Substitutions in a minibinder against Gracilimonas ParE

The target is the plasmid stabilization system protein ParE from Gracilimonas.

Target sequence: MDDHNFSVRLTEESKENYQQIKTYLISEFGVQVFNFFSEKFLGSLSLISVNPHLFPVFDKAKNIHKAVIRKEVSIFYEINEKENEVIILSIFDNRKDTPDF

Starting minibinder sequence: QTFAELYNRVYDYLDKVVRSSELDLQEVAKELAPLLREMAEAVKDEELRREFLEAANAKSNEEFFEKFDEVLNKGAKEQ

Predicted structure:
């Protein structure tokens, strides 16, 4: 009742992105680092749910917004105002997806 | 239960939540609050214990997740 929030839905792509980040973080840094990421991720989703316009517009034409977690991870989402819904489109990790050099 | 065991239960629950098709963050907060109260009982530092209870008793999801992140980080460092 106290939270008038947008619902949050993850696309199949964003769920795959999350699993790939989980595998990467556990493999490279250990489960503790992934736990901290997961906590930050849910905190970010909560902020997006309460105020989806809090984070900057990434692509005005496509109505895509970008929220950044600790500079390394970006959450890309769109807002469906009509359905009071936020759709998490993709999750990008600069460390995992950066070219070798 | 120990702090470490409770911390692992939080992580296991969060992993299951993210794998679902739709996230009900209000339900997630409701399910996590009792775990934070159990963790408060496992924390020796009185100030940190109060912070866990404040998070568990948050009045909104925004307040809950902000405090949740802070207390878990502090608790993990004490371990």
């Amino acid at each position: 009742m106290d939270d008038h929030n947008f619902s949050v839905r993850l696309t199949e792509e964003s769920k795959e992105n999350y699993q790939q980040i989980k595998t990467y973080l556990i493999s490279e840094f250990g489960v503790q680092v992934f736990n901290f990421f997961s906590e930050k991720f849910l905190g970010s989703l909560s902020l997006i749910s309460v105020n989806p316009h809090l984070f900057p517009v990434f692509d005005k034409a496509k109505n895509i917004h970008k929220a950044v977690i600790r500079k390394e991870v970006s959450i890309f989402y769109e807002i469906n105002e009509k359905e009071n819904e936020v759709i998490i489109l993709s999750i990008f990790d600069n460390r995992k997806d950066t070219p070798d050099f | 239960q120990t702090f470490a065991e409770l911390y692992n239960r939080v992580y296991d629950y969060l992993d299951k939540v993210v794998r679902s098709s739709e996230l009900d963050l209000q339900e997630v907060a409701k399910e996590l609050a009792p775990l934070l109260r159990e963790m408060a009982e496992a924390v020796k530092d009185e100030e940190l214990r109060r912070e866990f209870l404040e998070a568990a008793n948050a009045k909104s999801n925004e307040e809950f997740f902000e405090k949740f992140d802070e207390v878990l980080n502090k608790g993990a460092k004490e371990q």

All structures and binding effects described here are computed predictions, not experimental measurements.

The first round assesses D15W, and its predicted binding is weaker than that of the starting design. In the binder's first helix, Asp15 forms a salt bridge with target Lys22. Tryptophan removes the negative charge and adds a bulky ring, and the variant cannot be placed reliably on the target. Loss of the charge pair is a likely cause, and the starting sequence remains the working design.

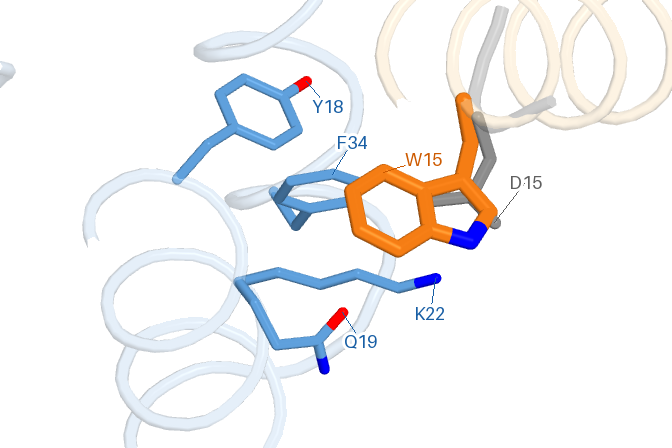
D15W is shown near target Tyr18, Gln19, Lys22 and Phe34, with the old side chain gray, the new one orange and target residues blue. Dashes in these pictures mark polar contacts in a single prediction; the text goes by what most predictions agree on, which may be fewer bonds.

Given L23F, the round 2 variant is expected to far surpass the working design in binding. Binder Leu23, in the loop after the first helix, makes a backbone hydrogen bond with target Val8 and rests against target Leu45. Phenylalanine keeps both and also packs against target Val8 and Leu10, suggesting that its larger ring fills this hydrophobic patch better. Elsewhere, binder Ser21, Leu25 and Phe65 gain packing while Tyr7 and Leu14 lose some. L23F is carried forward.

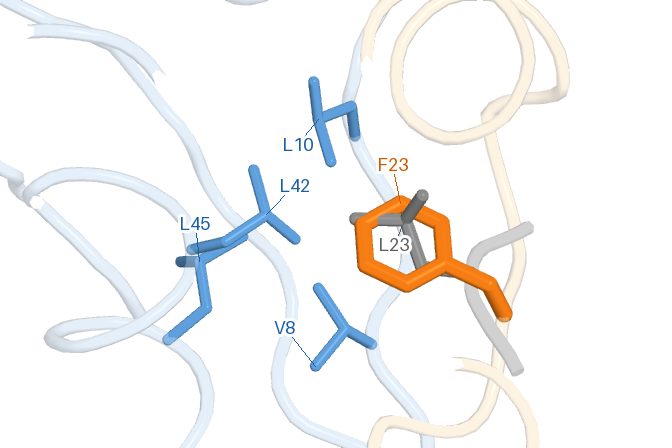
L23F is shown with target Val8, Leu10, Leu42 and Leu45.

The Q26E mutant of round 3 should bind far less avidly than the working design. Gln26, in the binder's second helix, only grazes target Met1, Asp2 and Asn5, and glutamate keeps just the light touch on Asn5. A new negative charge near target Asp2 may be unfavorable, although such faint contacts do not fully explain so large a loss.

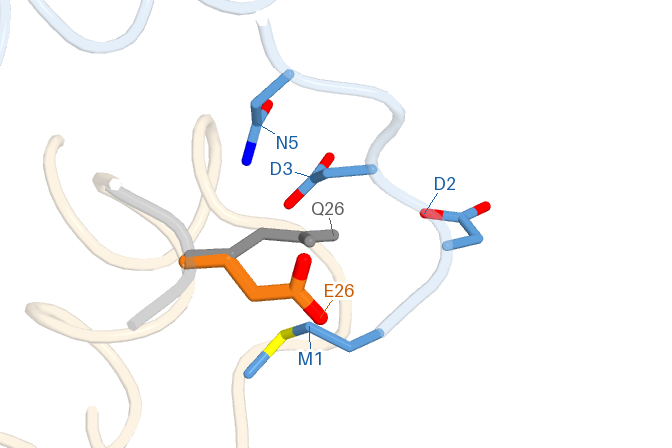
Q26E is shown with target Met1, Asp2, Asp3 and Asn5.

Round 4 assesses L14P, whose modelled binding is far weaker than that of the working design. Binder Leu14 lightly touches target Ser38 and Leu42, and the proline variant has no dependable bound arrangement. Because proline lacks the backbone amide hydrogen that a helix uses, disruption of the first helix is a likelier cause than lost contact.

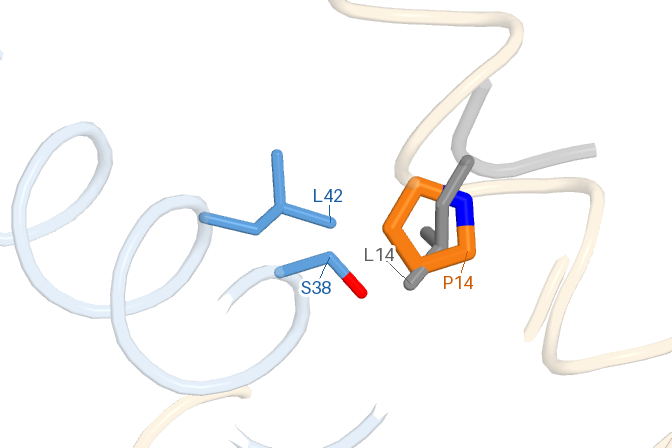
L14P is shown with target Ser38 and Leu42.

With F23W and D24L together, the round 5 variant is expected to fall far short of the working design. Binder Phe23 sits against target Val8, Leu10 and Leu45, while its loop neighbor Asp24 skims target Asn5. No convincing complex emerges for the variant. Tryptophan may be too large for the patch, or leucine may unsettle the loop, but the two effects cannot be separated.

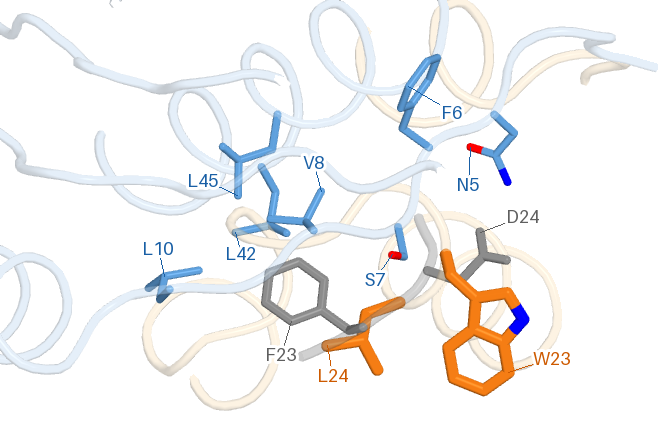
F23W and D24L are laid onto the earlier design's pose, near target Asn5, Val8, Leu10 and Leu45.

In round 6, the L72I mutant should bind less avidly than the working design. Leu72, in the binder's fourth helix, packs against target Glu39, whereas isoleucine hardly reaches it. Branching closer to the backbone seems to suit this spot less well, and a new hydrogen bond from binder Asn73 to target Glu39 apparently does not compensate.

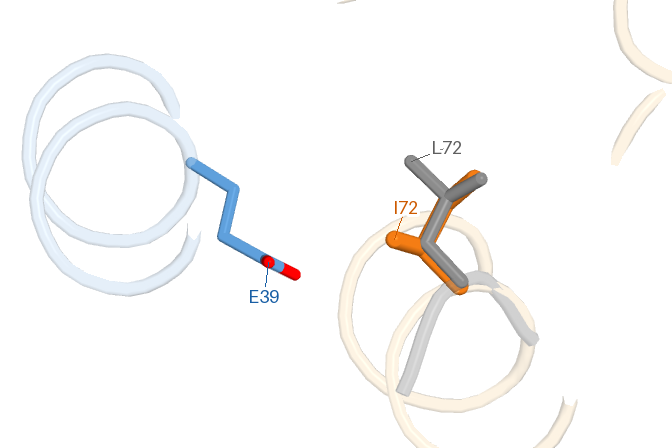
L72I is shown with target Glu39.

Round 7 pairs S21Y with S60V, and computed binding is far weaker than that of the working design. Binder Ser21 makes a backbone hydrogen bond with target Leu10 and both hydrogen-bonds to and lies against target Lys15. Tyrosine trades all of this for packing against target Arg9. In another binder loop, position 60 shifts its faint contacts from target Met1 and Asp2 to Ser46 and Val50. The lost Ser21 bonds are a plausible cause, but neither substitution is tested alone.

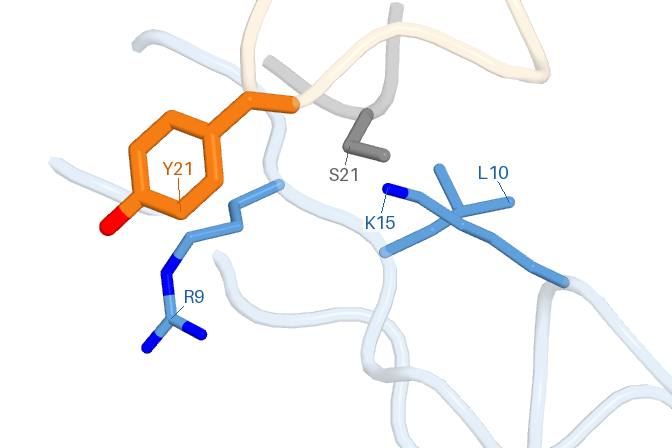
S21Y is shown with target Arg9, Leu10 and Lys15.

Given E22D, the round 8 variant is expected to bind far more weakly than the working design. Glu22, in the binder's loop, lies near the like-charged target Glu85. Aspartate keeps that charge on a shorter side chain, yet the variant has no reliable placement. The contacts do not explain this result, though aspartate might favor a different loop shape.

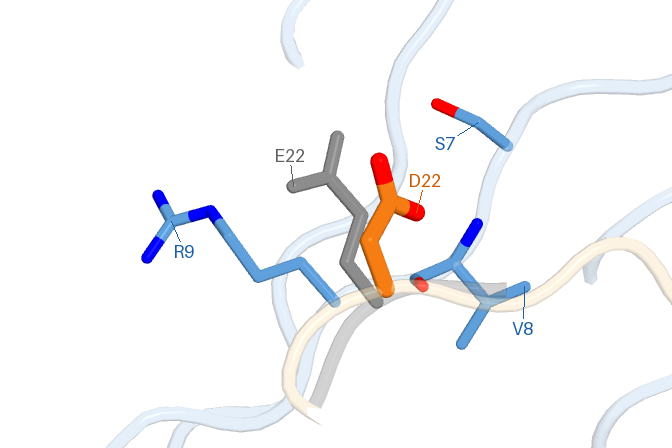
E22D is shown with target Ser7, Val8 and Arg9.

The V17L and E22D double mutant of round 9 should bind far less avidly than the working design. Val17, in the binder's first helix, only brushes target Leu42, and the variant's contacts cannot be established. Since E22D alone produces a large predicted loss, the effect of leucine is unknown, except that it fails to rescue the design.

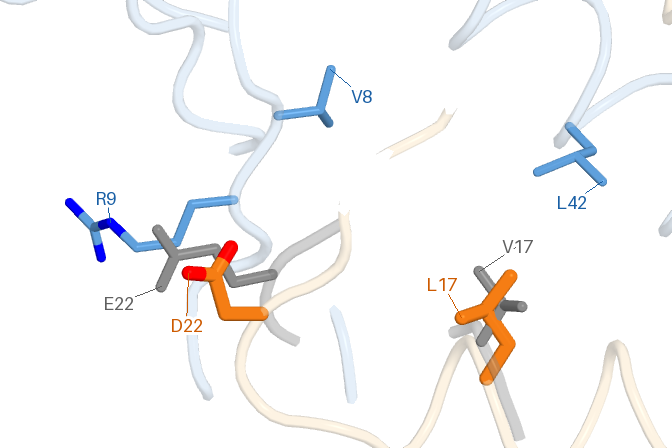
E22D and V17L are shown with target Val8, Arg9 and Leu42.

Round 10 assesses Y11F with F23Y, and predicted binding is far weaker than that of the working design. Binder Tyr11 lies against target Asn35 and Glu39 and hydrogen-bonds to the latter, which a phenylalanine side chain cannot do. Tyrosine at binder position 23 would bring a hydroxyl to the hydrophobic patch. The variant lacks a trustworthy bound structure, and either change could be responsible.

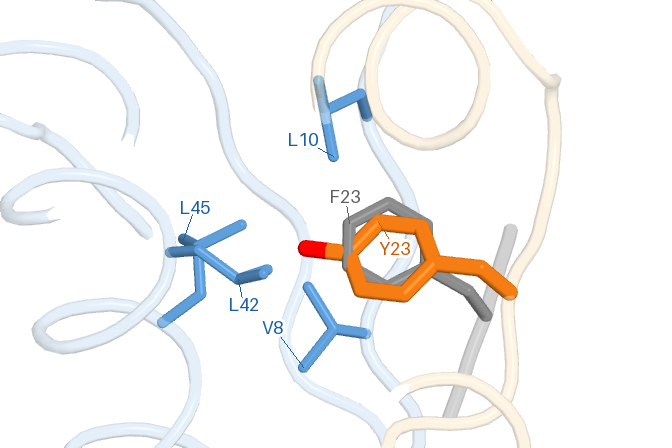
F23Y is shown with target Val8, Leu10, Leu42 and Leu45.

Given S20E and D69H, the round 11 variant is expected to surpass the working design in binding. Asp69, in the binder's fourth helix, forms a salt bridge with target Lys40 but also sits close to the negative target Glu39. Histidine gives up the bridge, stays packed against Lys40, reaches target Phe36 and hydrogen-bonds to Glu39. Position 20, in the binder's first helix, has no consistent target contact before or after, and binder Ser21 loses its hydrogen bond to target Lys15. Replacing a repulsion with a hydrogen bond may explain the gain, but the credit belongs to the pair, and both are carried forward.

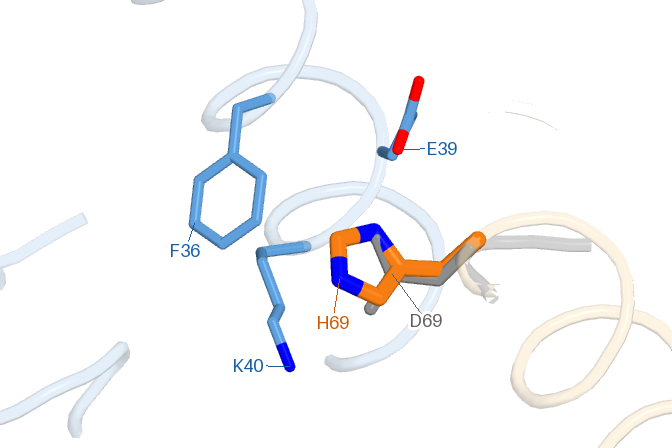
D69H is shown with target Phe36, Glu39 and Lys40.

The F64L mutant of round 12 should bind far less avidly than the working design. Neither side chain at this position in the binder's fourth helix makes lasting contact with the target, so the effect is probably indirect. Binder Leu72 loses its packing against target Glu39, and binder Arg19 comes near the like-charged target Lys22. The ring may therefore help hold the binder's helices in position.

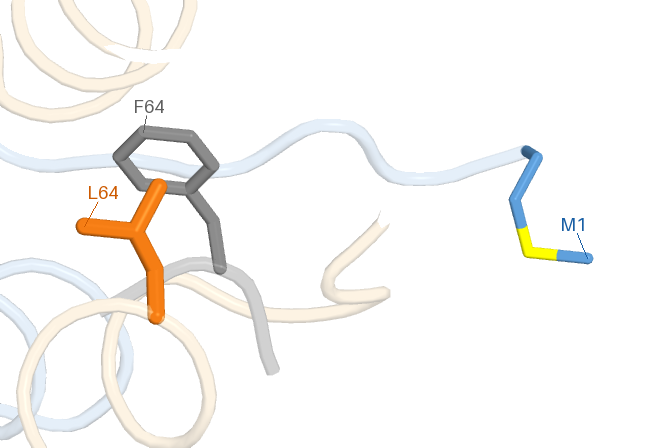
F64L is shown with target Met1.

Round 13 combines F23Y with F64E, and modelled binding is far weaker than that of the working design. No reliable complex is obtained. The added hydroxyl may sit poorly against target Val8, Leu10 and Leu45, while glutamate puts a charge where binder Phe64 may support the fold. Neither substitution is isolated.

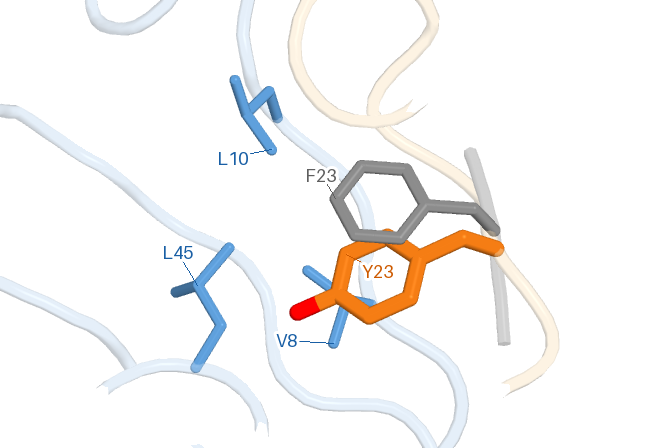
F23Y is shown with target Val8, Leu10 and Leu45, with the variant laid onto the earlier design's pose.

With H69K, the round 14 variant is expected to fall far short of the working design. Binder His69 packs against target Phe36 and Lys40 and hydrogen-bonds to target Glu39, whereas lysine merely lies against Glu39. With opposite charges adjacent on the target, a compact polar ring may fit better than either aspartate or lysine, each of which has a like charge nearby.

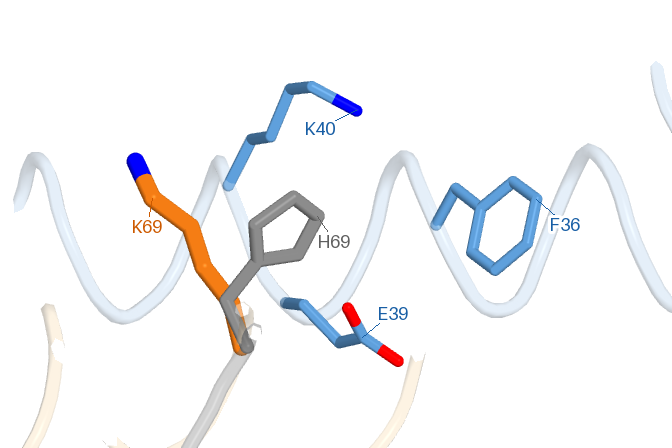
H69K is shown with target Phe36, Glu39 and Lys40.

In round 15, the Y11H mutant should bind more avidly than the working design. In the binder's first helix, histidine retains tyrosine's packing against target Asn35 and Glu39 and its hydrogen bond to Glu39. The differences lie elsewhere: binder Leu14 now packs against target Ser38 and Glu39, and binder His69 against Glu39. The smaller ring may let the helices settle closer to the target. Y11H is carried forward.

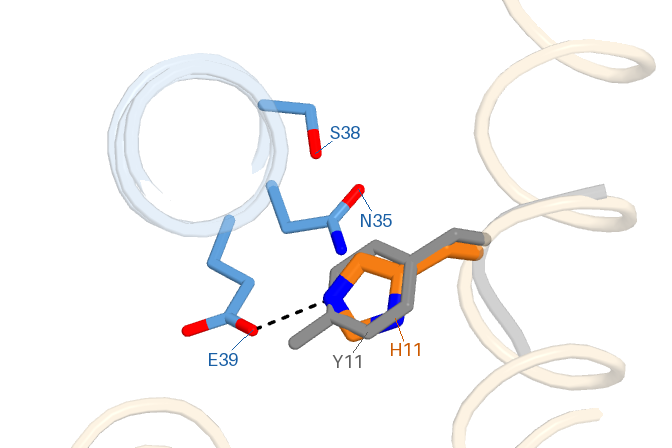
Y11H is shown with target Asn35, Ser38 and Glu39.

Round 16 assesses D15M with F64L, and computed binding is far weaker than that of the working design. Methionine cannot form binder Asp15's salt bridge with target Lys22, and the variant's position on the target is unresolved. F64L alone already causes a large predicted loss, so the separate cost of D15M is unknown.

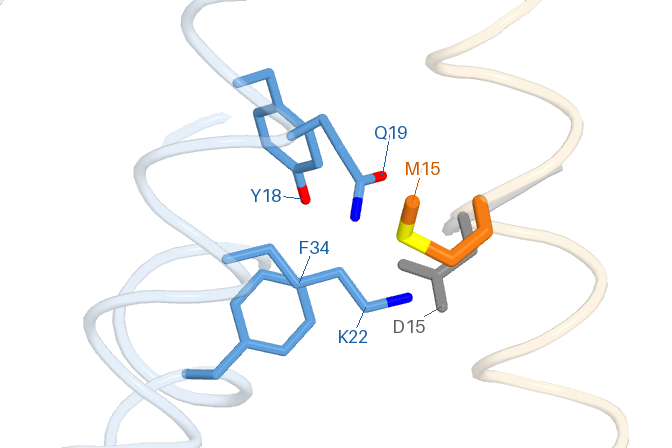
D15M is shown with target Tyr18, Gln19, Lys22 and Phe34.

The best design overall is that of round 15, carrying Y11H, S20E, L23F and D69H. It is predicted to bind far more strongly than the starting design, and its interface is modelled with confidence.

Final sequence: QTFAELYNRVHDYLDKVVRESEFDLQEVAKELAPLLREMAEAVKDEELRREFLEAANAKSNEEFFEKFHEVLNKGAKEQ

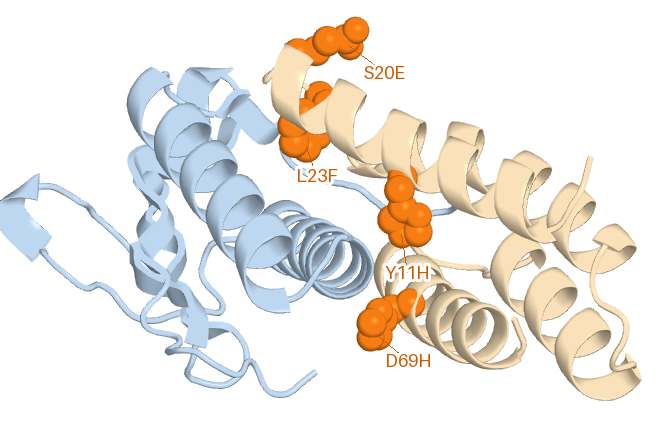
The whole final complex is shown with the target pale blue, the binder pale orange and the side chains that differ from the start as orange spheres.

The predictions favor a binder whose loop forms backbone hydrogen bonds with target Val8 and Leu10 and places phenylalanine at position 23 against those residues and target Leu45. Glutamate is preferred to aspartate at binder position 22. Tyrosine at 21 and tyrosine or tryptophan at 23 appear only in unfavorable double substitutions, so the case against them is less certain.

Around target Glu39, the predictions favor compact, hydrogen-bonding rings at binder positions 11 and 69, and leucine over isoleucine at 72. An acidic residue at binder position 15 pairs with target Lys22, while binder Val18, Leu25 and Phe65 supply further hydrophobic packing, though no alternatives to these three are tested. Binder Phe64 is best retained despite its lack of steady target contact. The predictions disfavor proline at binder position 14, tryptophan at 15, glutamate at 26 and lysine at 69.